The target is the tRNA threonylcarbamoyladenosine biosynthesis protein TsaE, from Thermaceae.

Target sequence: MRLLLARTLGDLEDTRALAREVLSLLPLGARVALQGPLGAGKTTFVRFLAEALGFRGRVTSPSYTLIHTYPTPEGPLVHADLYRLQDPKALLPQLFAAQEEARLLLVEWGDPETLEASFLLRLIPQGEARRAELWQVGPGQEEGV

Starting minibinder: SLYEEAAEVLEVYLEGSIQAAKELIELIRDGADPEDIIDTMDDLAENIEQMVIFLRFFRKSLQ

Folding the sequences together gives this model.
Amino acid sequence: MRLLLARTLGDLEDTRALAREVLSLLPLGARVALQGPLGAGKTTFVRFLAEALGFRGRVTSPSYTLIHTYPTPEGPLVHADLYRLQDPKALLPQLFAAQEEARLLLVEWGDPETLEASFLLRLIPQGEARRAELWQVGPGQEEGV
Amino acid sequence: SLYEEAAEVLEVYLEGSIQAAKELIELIRDGADPEDIIDTMDDLAENIEQMVIFLRFFRKSLQ
């Protein structure tokens, strides 16, 4: 894995700024694993990323489903939370089909290998702040124009 | 196993549908703000739609 970005997050505005920065690094249809303990700010990051894409509605953890889709002017943002599943393998065909037309797929509690994710965002508590790390996972595609 | 994994996915969808429906019923009975009722309706509807989509994928996996 290759580290693309690291930030210390002291407040919500830092997380908002992070989301805009991360969005600028994510290609169309990127699949991103989100990792960190409960309360680390994963869902808050998803909210600010959706906001950066122009979504104005409610963003919560998908409390009634495993998969939630937020319509944005730039295309759907697909948000999944795997916390309640011991093994997500049976869900993957549905999840990957949803991602085919998505601007982004963001998966909380996802393992990047299982998801075949190209990006990993880690939120690491550091006292009252957090360290955020964006990683590129696996070999990149061939260089193109 | 795939069967146990699929059963777990369905169980989570079912539990989500029941909770969303219960919340919606309470909001209607309480005369809640229409925006809150609509948001909960949309959550329930999306959960049911995702469960139908899951069933289609699982059905394909049995063929």
């Amino acid at each position: 894995m290759r580290l693309l970005l690291a930030r210390t997050l002291g407040d919500l505005e830092d997380t908002r700024a992070l989301a805009r920065e991360v969005l600028s690094l994510l290609p169309l249809g990127a699949r991103v694993a989100l990792q960190g303990p409960l309360g680390a700010g994963k869902t808050t990051f998803v909210r600010f990323l959706a906001e950066a894409l122009g979504f104005r509605g409610r963003v919560t953890s998908p409390s009634y489903t495993l998969i939630h889709t937020y319509p944005t002017p730039e295309g759907p943002l697909v948000h999944a939370d795997l916390y309640r599943l011991q093994d997500p393998k049976a869900l993957l065909p549905q999840l990957f089909a949803a991602q085919e037309e998505a601007r982004l797929l963001l998966v909380e509690w996802g393992d990047p290998e299982t998801l075949e994710a190209s990006f990993l965002l880690r939120l690491i508590p550091q006292g009252e702040a957090r360290r955020a790390e964006l990683w590129q996972v696996g070999p990149g595609q061939e260089e193109g124009v | 196993s795939l069967y146990e994994e699929a059963a777990e996915v369905l169980e989570v969808y079912l539990e989500g549908s029941i909770q969303a429906a219960k919340e919606l019923i309470e909001l209607i009975r309480d005369g809640a703000d229409p925006e809150d009722i609509i948001d909960t309706m949309d959550d329930l509807a999306e959960n049911i739609e995702q469960m139908v989509i899951f069933l289609r994928f699982f059905r394909k996996s049995l063929q």

Every structure and binding outcome here comes from prediction, and none has been measured.

## Step 1: E5A and D39N

With E5A and D39N, predicted binding is stronger. On the binder's first helix, E5 forms a salt bridge with target K89 but also lies near the like charge of D87; alanine rests against both without that repulsion. On the second helix, N39 packs against target R58 and hydrogen-bonds to it through its backbone, where D39 hardly reached it. Either replacement could be responsible, and both enter the parent sequence, the best design so far.

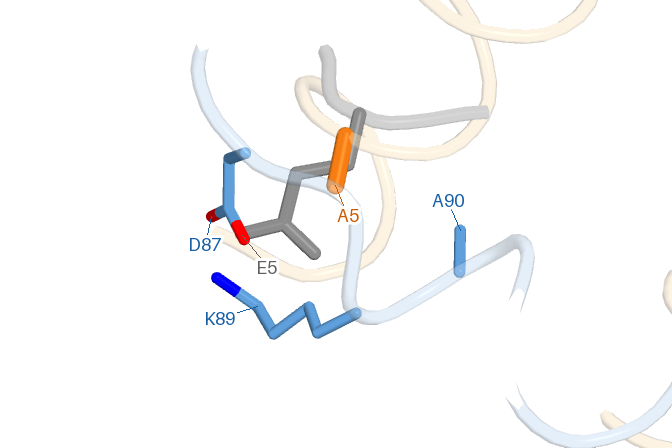
E5A beside target D87, K89 and A90, with the old side chain gray, the new one orange and the target's residues blue. Only one of the repeated predictions is pictured each time, with dashes for its possible hydrogen bonds; the text counts only contacts that most of the models share.

## Step 2: G16Y, Q50I and F54I

G16Y, Q50I and F54I make a far poorer predicted binder, and the parent sequence stays. The new tyrosine does reach target Y64, T65 and L66. However, I50 gives up glutamine's packing with target I67 and its hydrogen bonds to Q94, while I54 only grazes target A90. Binder Y13 also loses its bond to target Q94, so the damage may center on that polar network.

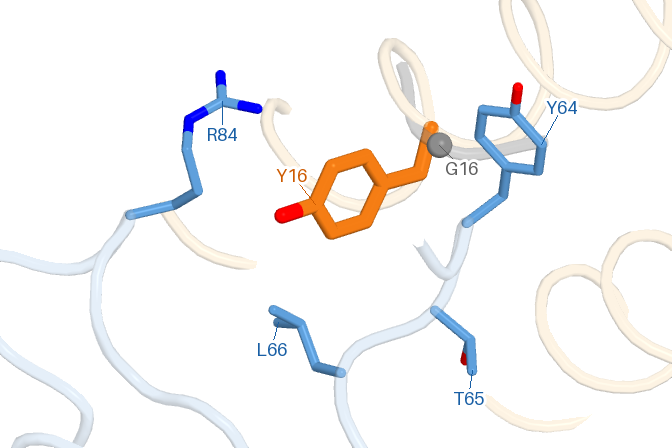
G16Y with target Y64, T65, L66 and R84.

## Step 3: E15D, Q19M and A20S

After E15D, Q19M and A20S, predicted binding is about the same, and none is kept. The shorter D15 loses the salt bridge to target R84. M19 lies against target Y64 as glutamine did, but binder S20 makes no lasting contact and E23 loses its hydrogen bond to that tyrosine. These polar links appear dispensable.

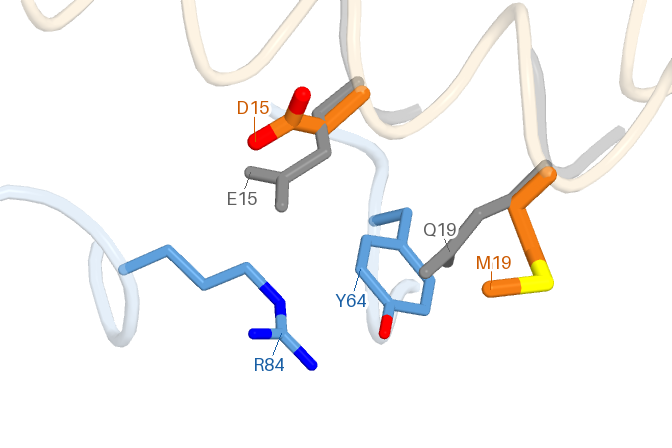
Q19M and E15D near target Y64 and R84.

## Step 4: L2Q and A20I

L2Q with A20I leaves predicted binding essentially unchanged, so the parent sequence stands. Glutamine gives up leucine's packing against target A90, which binder V9 now contacts, and I20 meets target Y64 just as alanine did. Position 20 seems to have room for a larger side chain.

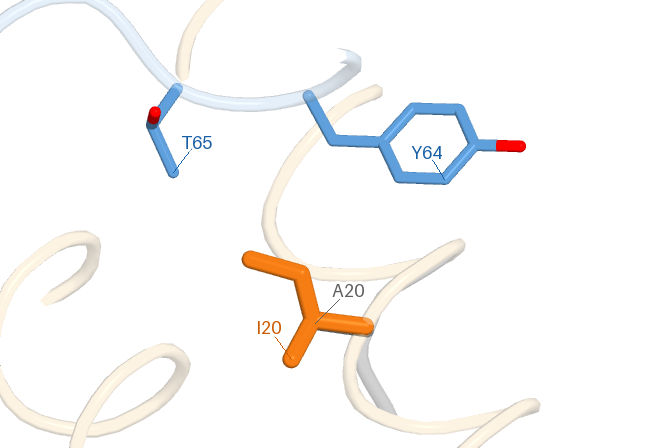
A20I next to target Y64 and T65.

## Step 5: V9T, E46R and F57H

The variant with V9T, E46R and F57H is a comparable predicted binder and is not adopted. T9 keeps target L91 but loses L85, and H57 keeps target P93 and Q94 but loses A97. R46 still packs against and hydrogen-bonds to target H68 despite the reversed charge, which suggests that this position does not need an acid.

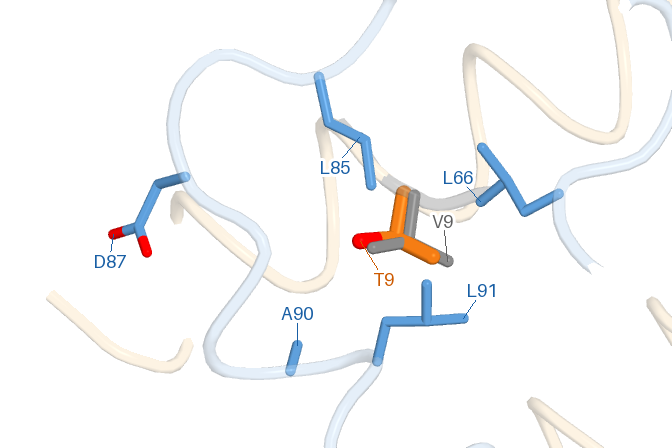
V9T among target L66, L85, A90 and L91.

## Step 6: A5S and E8A

A5S and E8A make no real difference to predicted binding, and neither is carried forward. Trimming binder E8 removes its packing with target L85 and Q86 and its hydrogen bonds to the backbone of Q86 and D87. Meanwhile, binder S5 bonds to the target backbone at D87, K89 and A90. One set of bonds may compensate for the other.

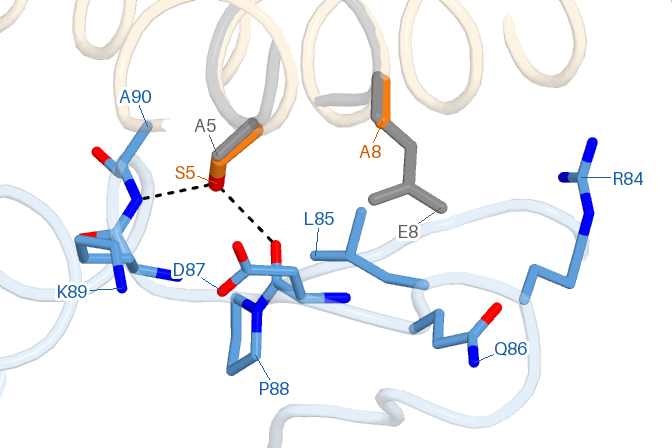
A5S and E8A along the target stretch from R84 to A90.

## Step 7: V12W and Q50V

Predicted binding is much weaker with V12W and Q50V, and the pair is dropped. The variant cannot be placed reliably on the target, so its contacts are unknown. In the parent sequence, V12 nestles among target L66, R84 and L85, where tryptophan may be too large. Valine at 50 also lacks the amide that bonds to target Q94.

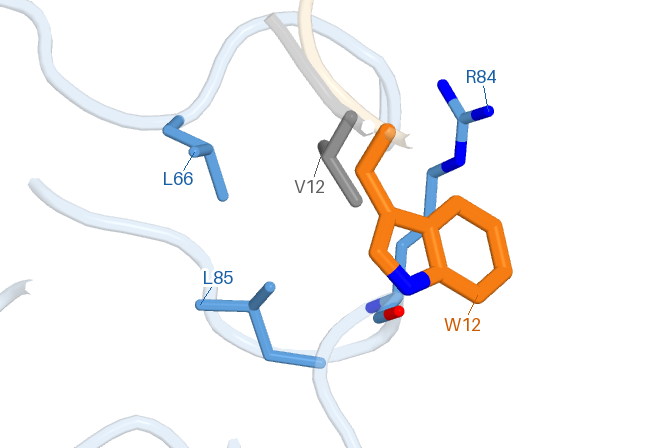
V12W overlaid on the parent's pose, with target L66, R84 and L85.

## Step 8: V12M, Y13S and E15P

V12M, Y13S and E15P give a much poorer predicted binder, leaving the parent sequence in place. No trustworthy complex emerges here either. Serine is probably too short to reproduce Y13's packing with target L66 and L91 or its bond to Q94. Proline may distort the first helix, and methionine may fit valine's niche badly, but these effects cannot be separated.

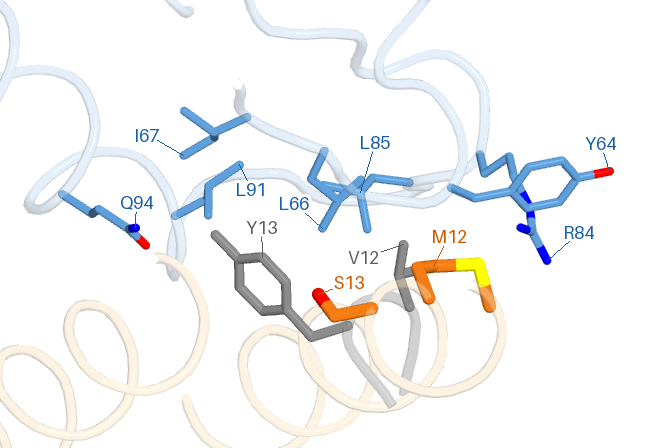
V12M and Y13S with target L66, R84, L85, L91 and Q94.

## Step 9: E46I and Q50N

E46I and Q50N yield a better predicted binder, which becomes the parent sequence. I46 trades glutamate's hydrogen bonds to target H68 and T69 for packing across T65 and H68. N50, one methylene shorter than glutamine, bonds to the target backbone at T65 and I67, while its own backbone still bonds to Q94. The shorter amide plausibly suits this stretch of main chain, though the gain belongs to the pair.

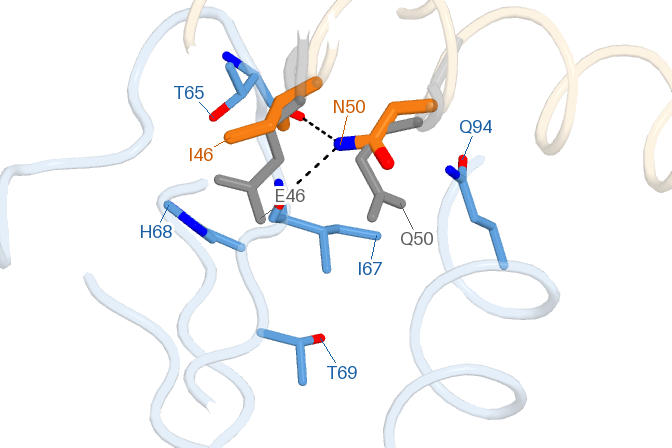
Q50N and E46I facing target T65, I67, H68, T69 and Q94.

## Step 10: S1K, Y13F and I53F

With S1K, Y13F and I53F, predicted binding is weaker, and the set is discarded. Residue 1 only brushes target K89 in either form, and F53 meets target Q94 as isoleucine did. F13 preserves the packing with target T65 and L66 but has no hydroxyl to bond to Q94, making that lost bond the likeliest cause.

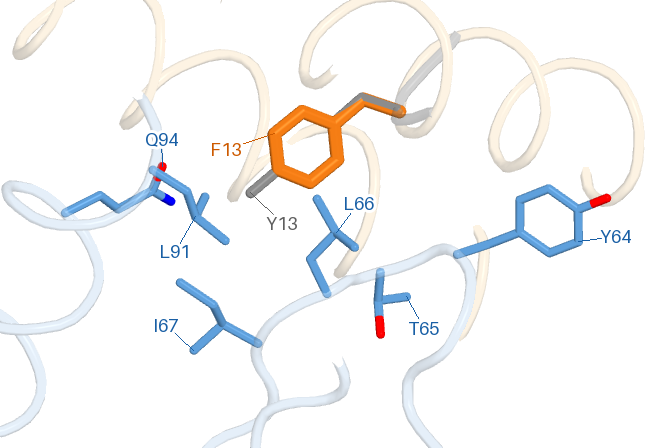
Y13F with target T65, L66, L91 and Q94.

## Step 11: L2A, E8F and G16I

L2A, E8F and G16I weaken predicted binding greatly and are not retained. A2 no longer reaches target A90. F8 keeps target L85 but cannot bond to the backbone of Q86 and D87, and binder A5 loses target D87 and K89. Although I16 gains contact with target Y64 and R84, bulk at this glycine accompanies a large loss, as in step 2, perhaps by shifting how the helix sits.

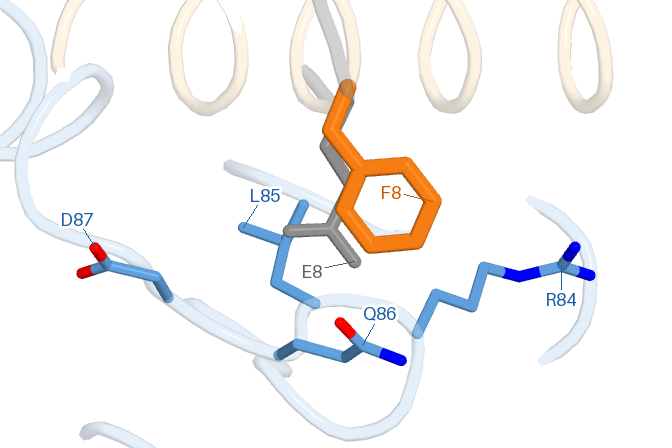
E8F beside target R84, L85, Q86 and D87.

## Step 12: E8Y and N50L

Combining E8Y with N50L produces a far poorer predicted binder, so the parent sequence holds. There is no dependable bound model to inspect, but both original residues hydrogen-bond to the target's backbone. Leucine cannot reproduce N50's bonds to target T65 and I67, and tyrosine may fit poorly against the target loop at Q86 and D87.

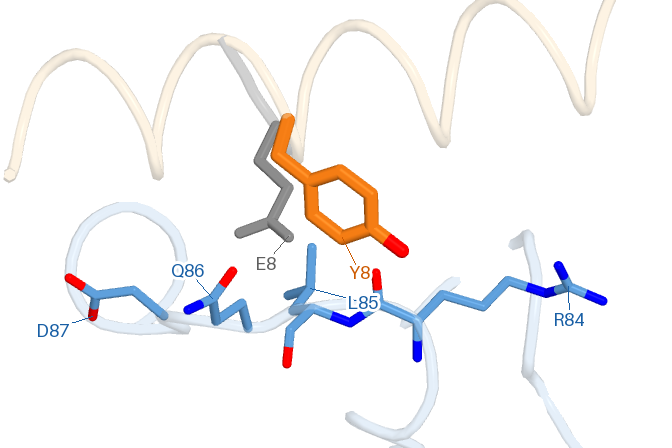
E8Y superimposed on the parent's pose, alongside target R84 to D87.

## Step 13: L2Y, S17V and A20F

Predicted binding becomes stronger with L2Y, S17V and A20F, and all three join the parent sequence. Y2 covers target K89 as well as A90, and binder V12 regains a contact with target L85 lost in step 9. Residue 17 makes no stable target contact before or after, and F20 only skims target Y64 and T65. The broader packing at position 2 is a plausible contributor; the contacts do not explain any benefit from the other two.

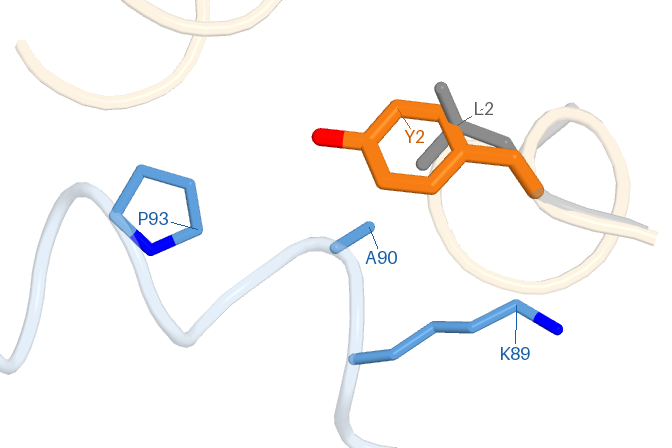
L2Y near target K89, A90 and P93.

## Step 14: A5L, V9W and V12S

A5L, V9W and V12S leave predicted binding far weaker and are rejected. The binder's placement becomes uncertain, so only the old contacts offer clues. A5 sits against target D87 and K89, and V9 against target L85, A90 and L91, where larger side chains may hold the helix away. Serine would also supply less nonpolar surface than V12 offers to target Y64, L66, R84 and L85.

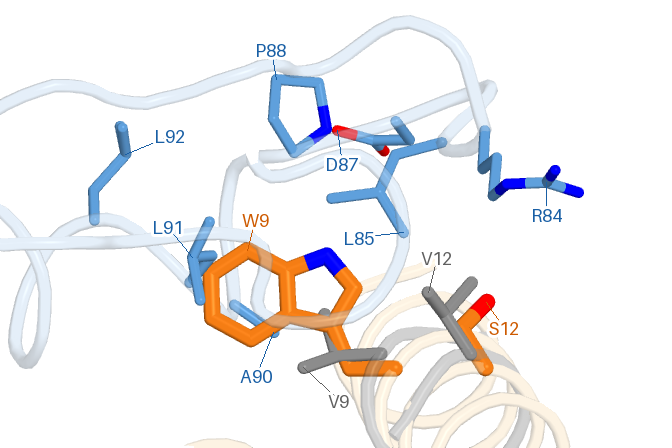
V12S and V9W laid onto the parent's pose, with target R84, L85, A90 and L91.

## Step 15: Y2V and F54T

The Y2V and F54T variant is a much poorer predicted binder and is set aside. V2 loses target K89 and A90, while T54 exchanges packing against target A90 for a hydrogen bond to Q94. Both helices thus give up an aromatic contact with the same alanine. Since step 4 tolerates lost packing at position 2, the loss of F54, or of both rings together, may matter more.

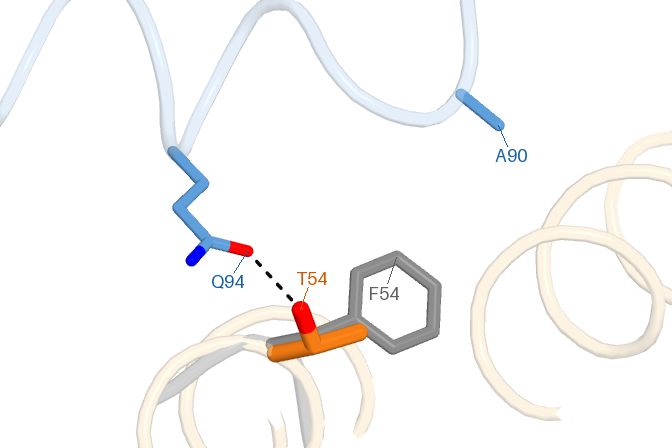
F54T with target A90 and Q94.

## Step 16: V9L, N39D and I46N

V9L, N39D and I46N result in weaker predicted binding, and the parent sequence is unchanged. L9 touches the same target residues as valine, though binder F54 loses target A90. D39 swaps a backbone hydrogen bond to target R58 for a salt bridge, and N46 largely loses isoleucine's packing with target T65 and H68. The new charge pair apparently does not make up for these losses.

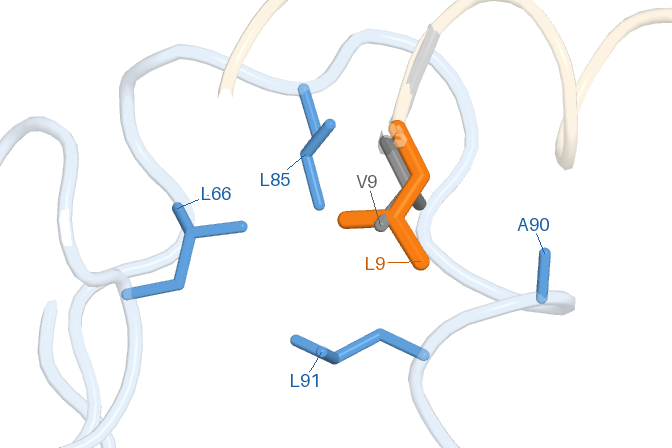
V9L amid target L66, L85, A90 and L91.

## Step 17: E8P, N39Q and D43N

E8P, N39Q and D43N give a poorer predicted binder and are not kept. Proline loses E8's bonds to the target backbone and may disturb the early first helix, where Y2 and A5 both release target K89. Q39 still lies against target R58 but without the hydrogen bond, and neutral N43 cannot keep the salt bridge to that arginine. Either region could account for the decline.

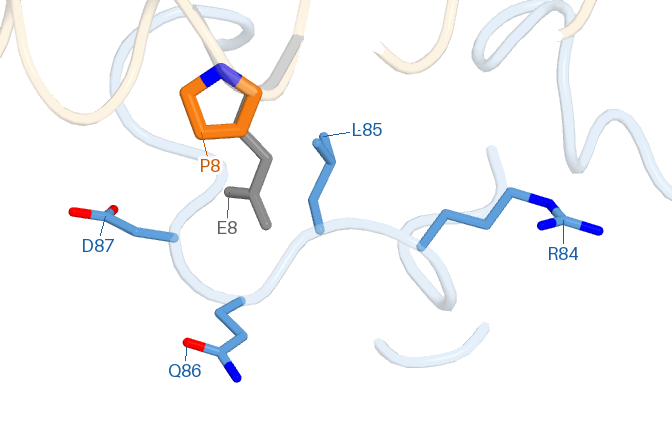
E8P next to target R84, L85, Q86 and D87.

## The final design

The best design is the one from step 13, a far better predicted binder than the start, with a confidently modelled interface. It carries L2Y, E5A, S17V, A20F, D39N, E46I and Q50N.

Final sequence: SYYEAAAEVLEVYLEGVIQFAKELIELIRDGADPEDIINTMDDLAINIENMVIFLRFFRKSLQ

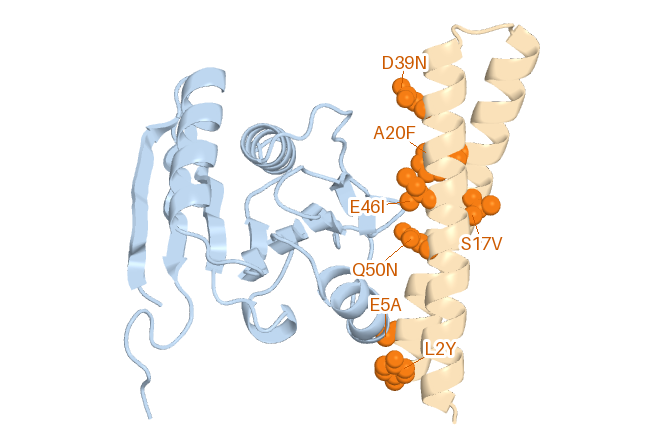
The whole final complex, with the target pale blue, the binder pale orange and the side chains that differ from the start as orange spheres.

## What this target wants from a binder

Every step combines replacements, so preferences at single positions are inferences. On the first helix, the predictions favor compact side chains against the target surface formed by L66 and R84 to L91: a small, uncharged residue at 5, valine or similarly sized threonine at 9, valine at 12 and glycine at 16. Around these, they favor tyrosine at 2 to cover target K89 and A90, and tyrosine at 13 to bond to target Q94. Hydrogen bonds to the target backbone near D87 can apparently come from either E8 or S5.

On the second helix, the predictions favor an amide at 50, best of all asparagine paired with isoleucine at 46, facing target T65 to H68. They also favor phenylalanine at 54 against target A90, and N39 with D43 beside target R58. Binder positions 19, 20 and 57 appear more forgiving.

The changes to avoid, as far as the predictions show, are aliphatic residues at 50, bulk at 5, 9, 12 or 16, aromatic rings at 8, proline in the first helix, loss of the Y13 hydroxyl, and small polar residues in place of the packing side chains at 12, 46 and 54.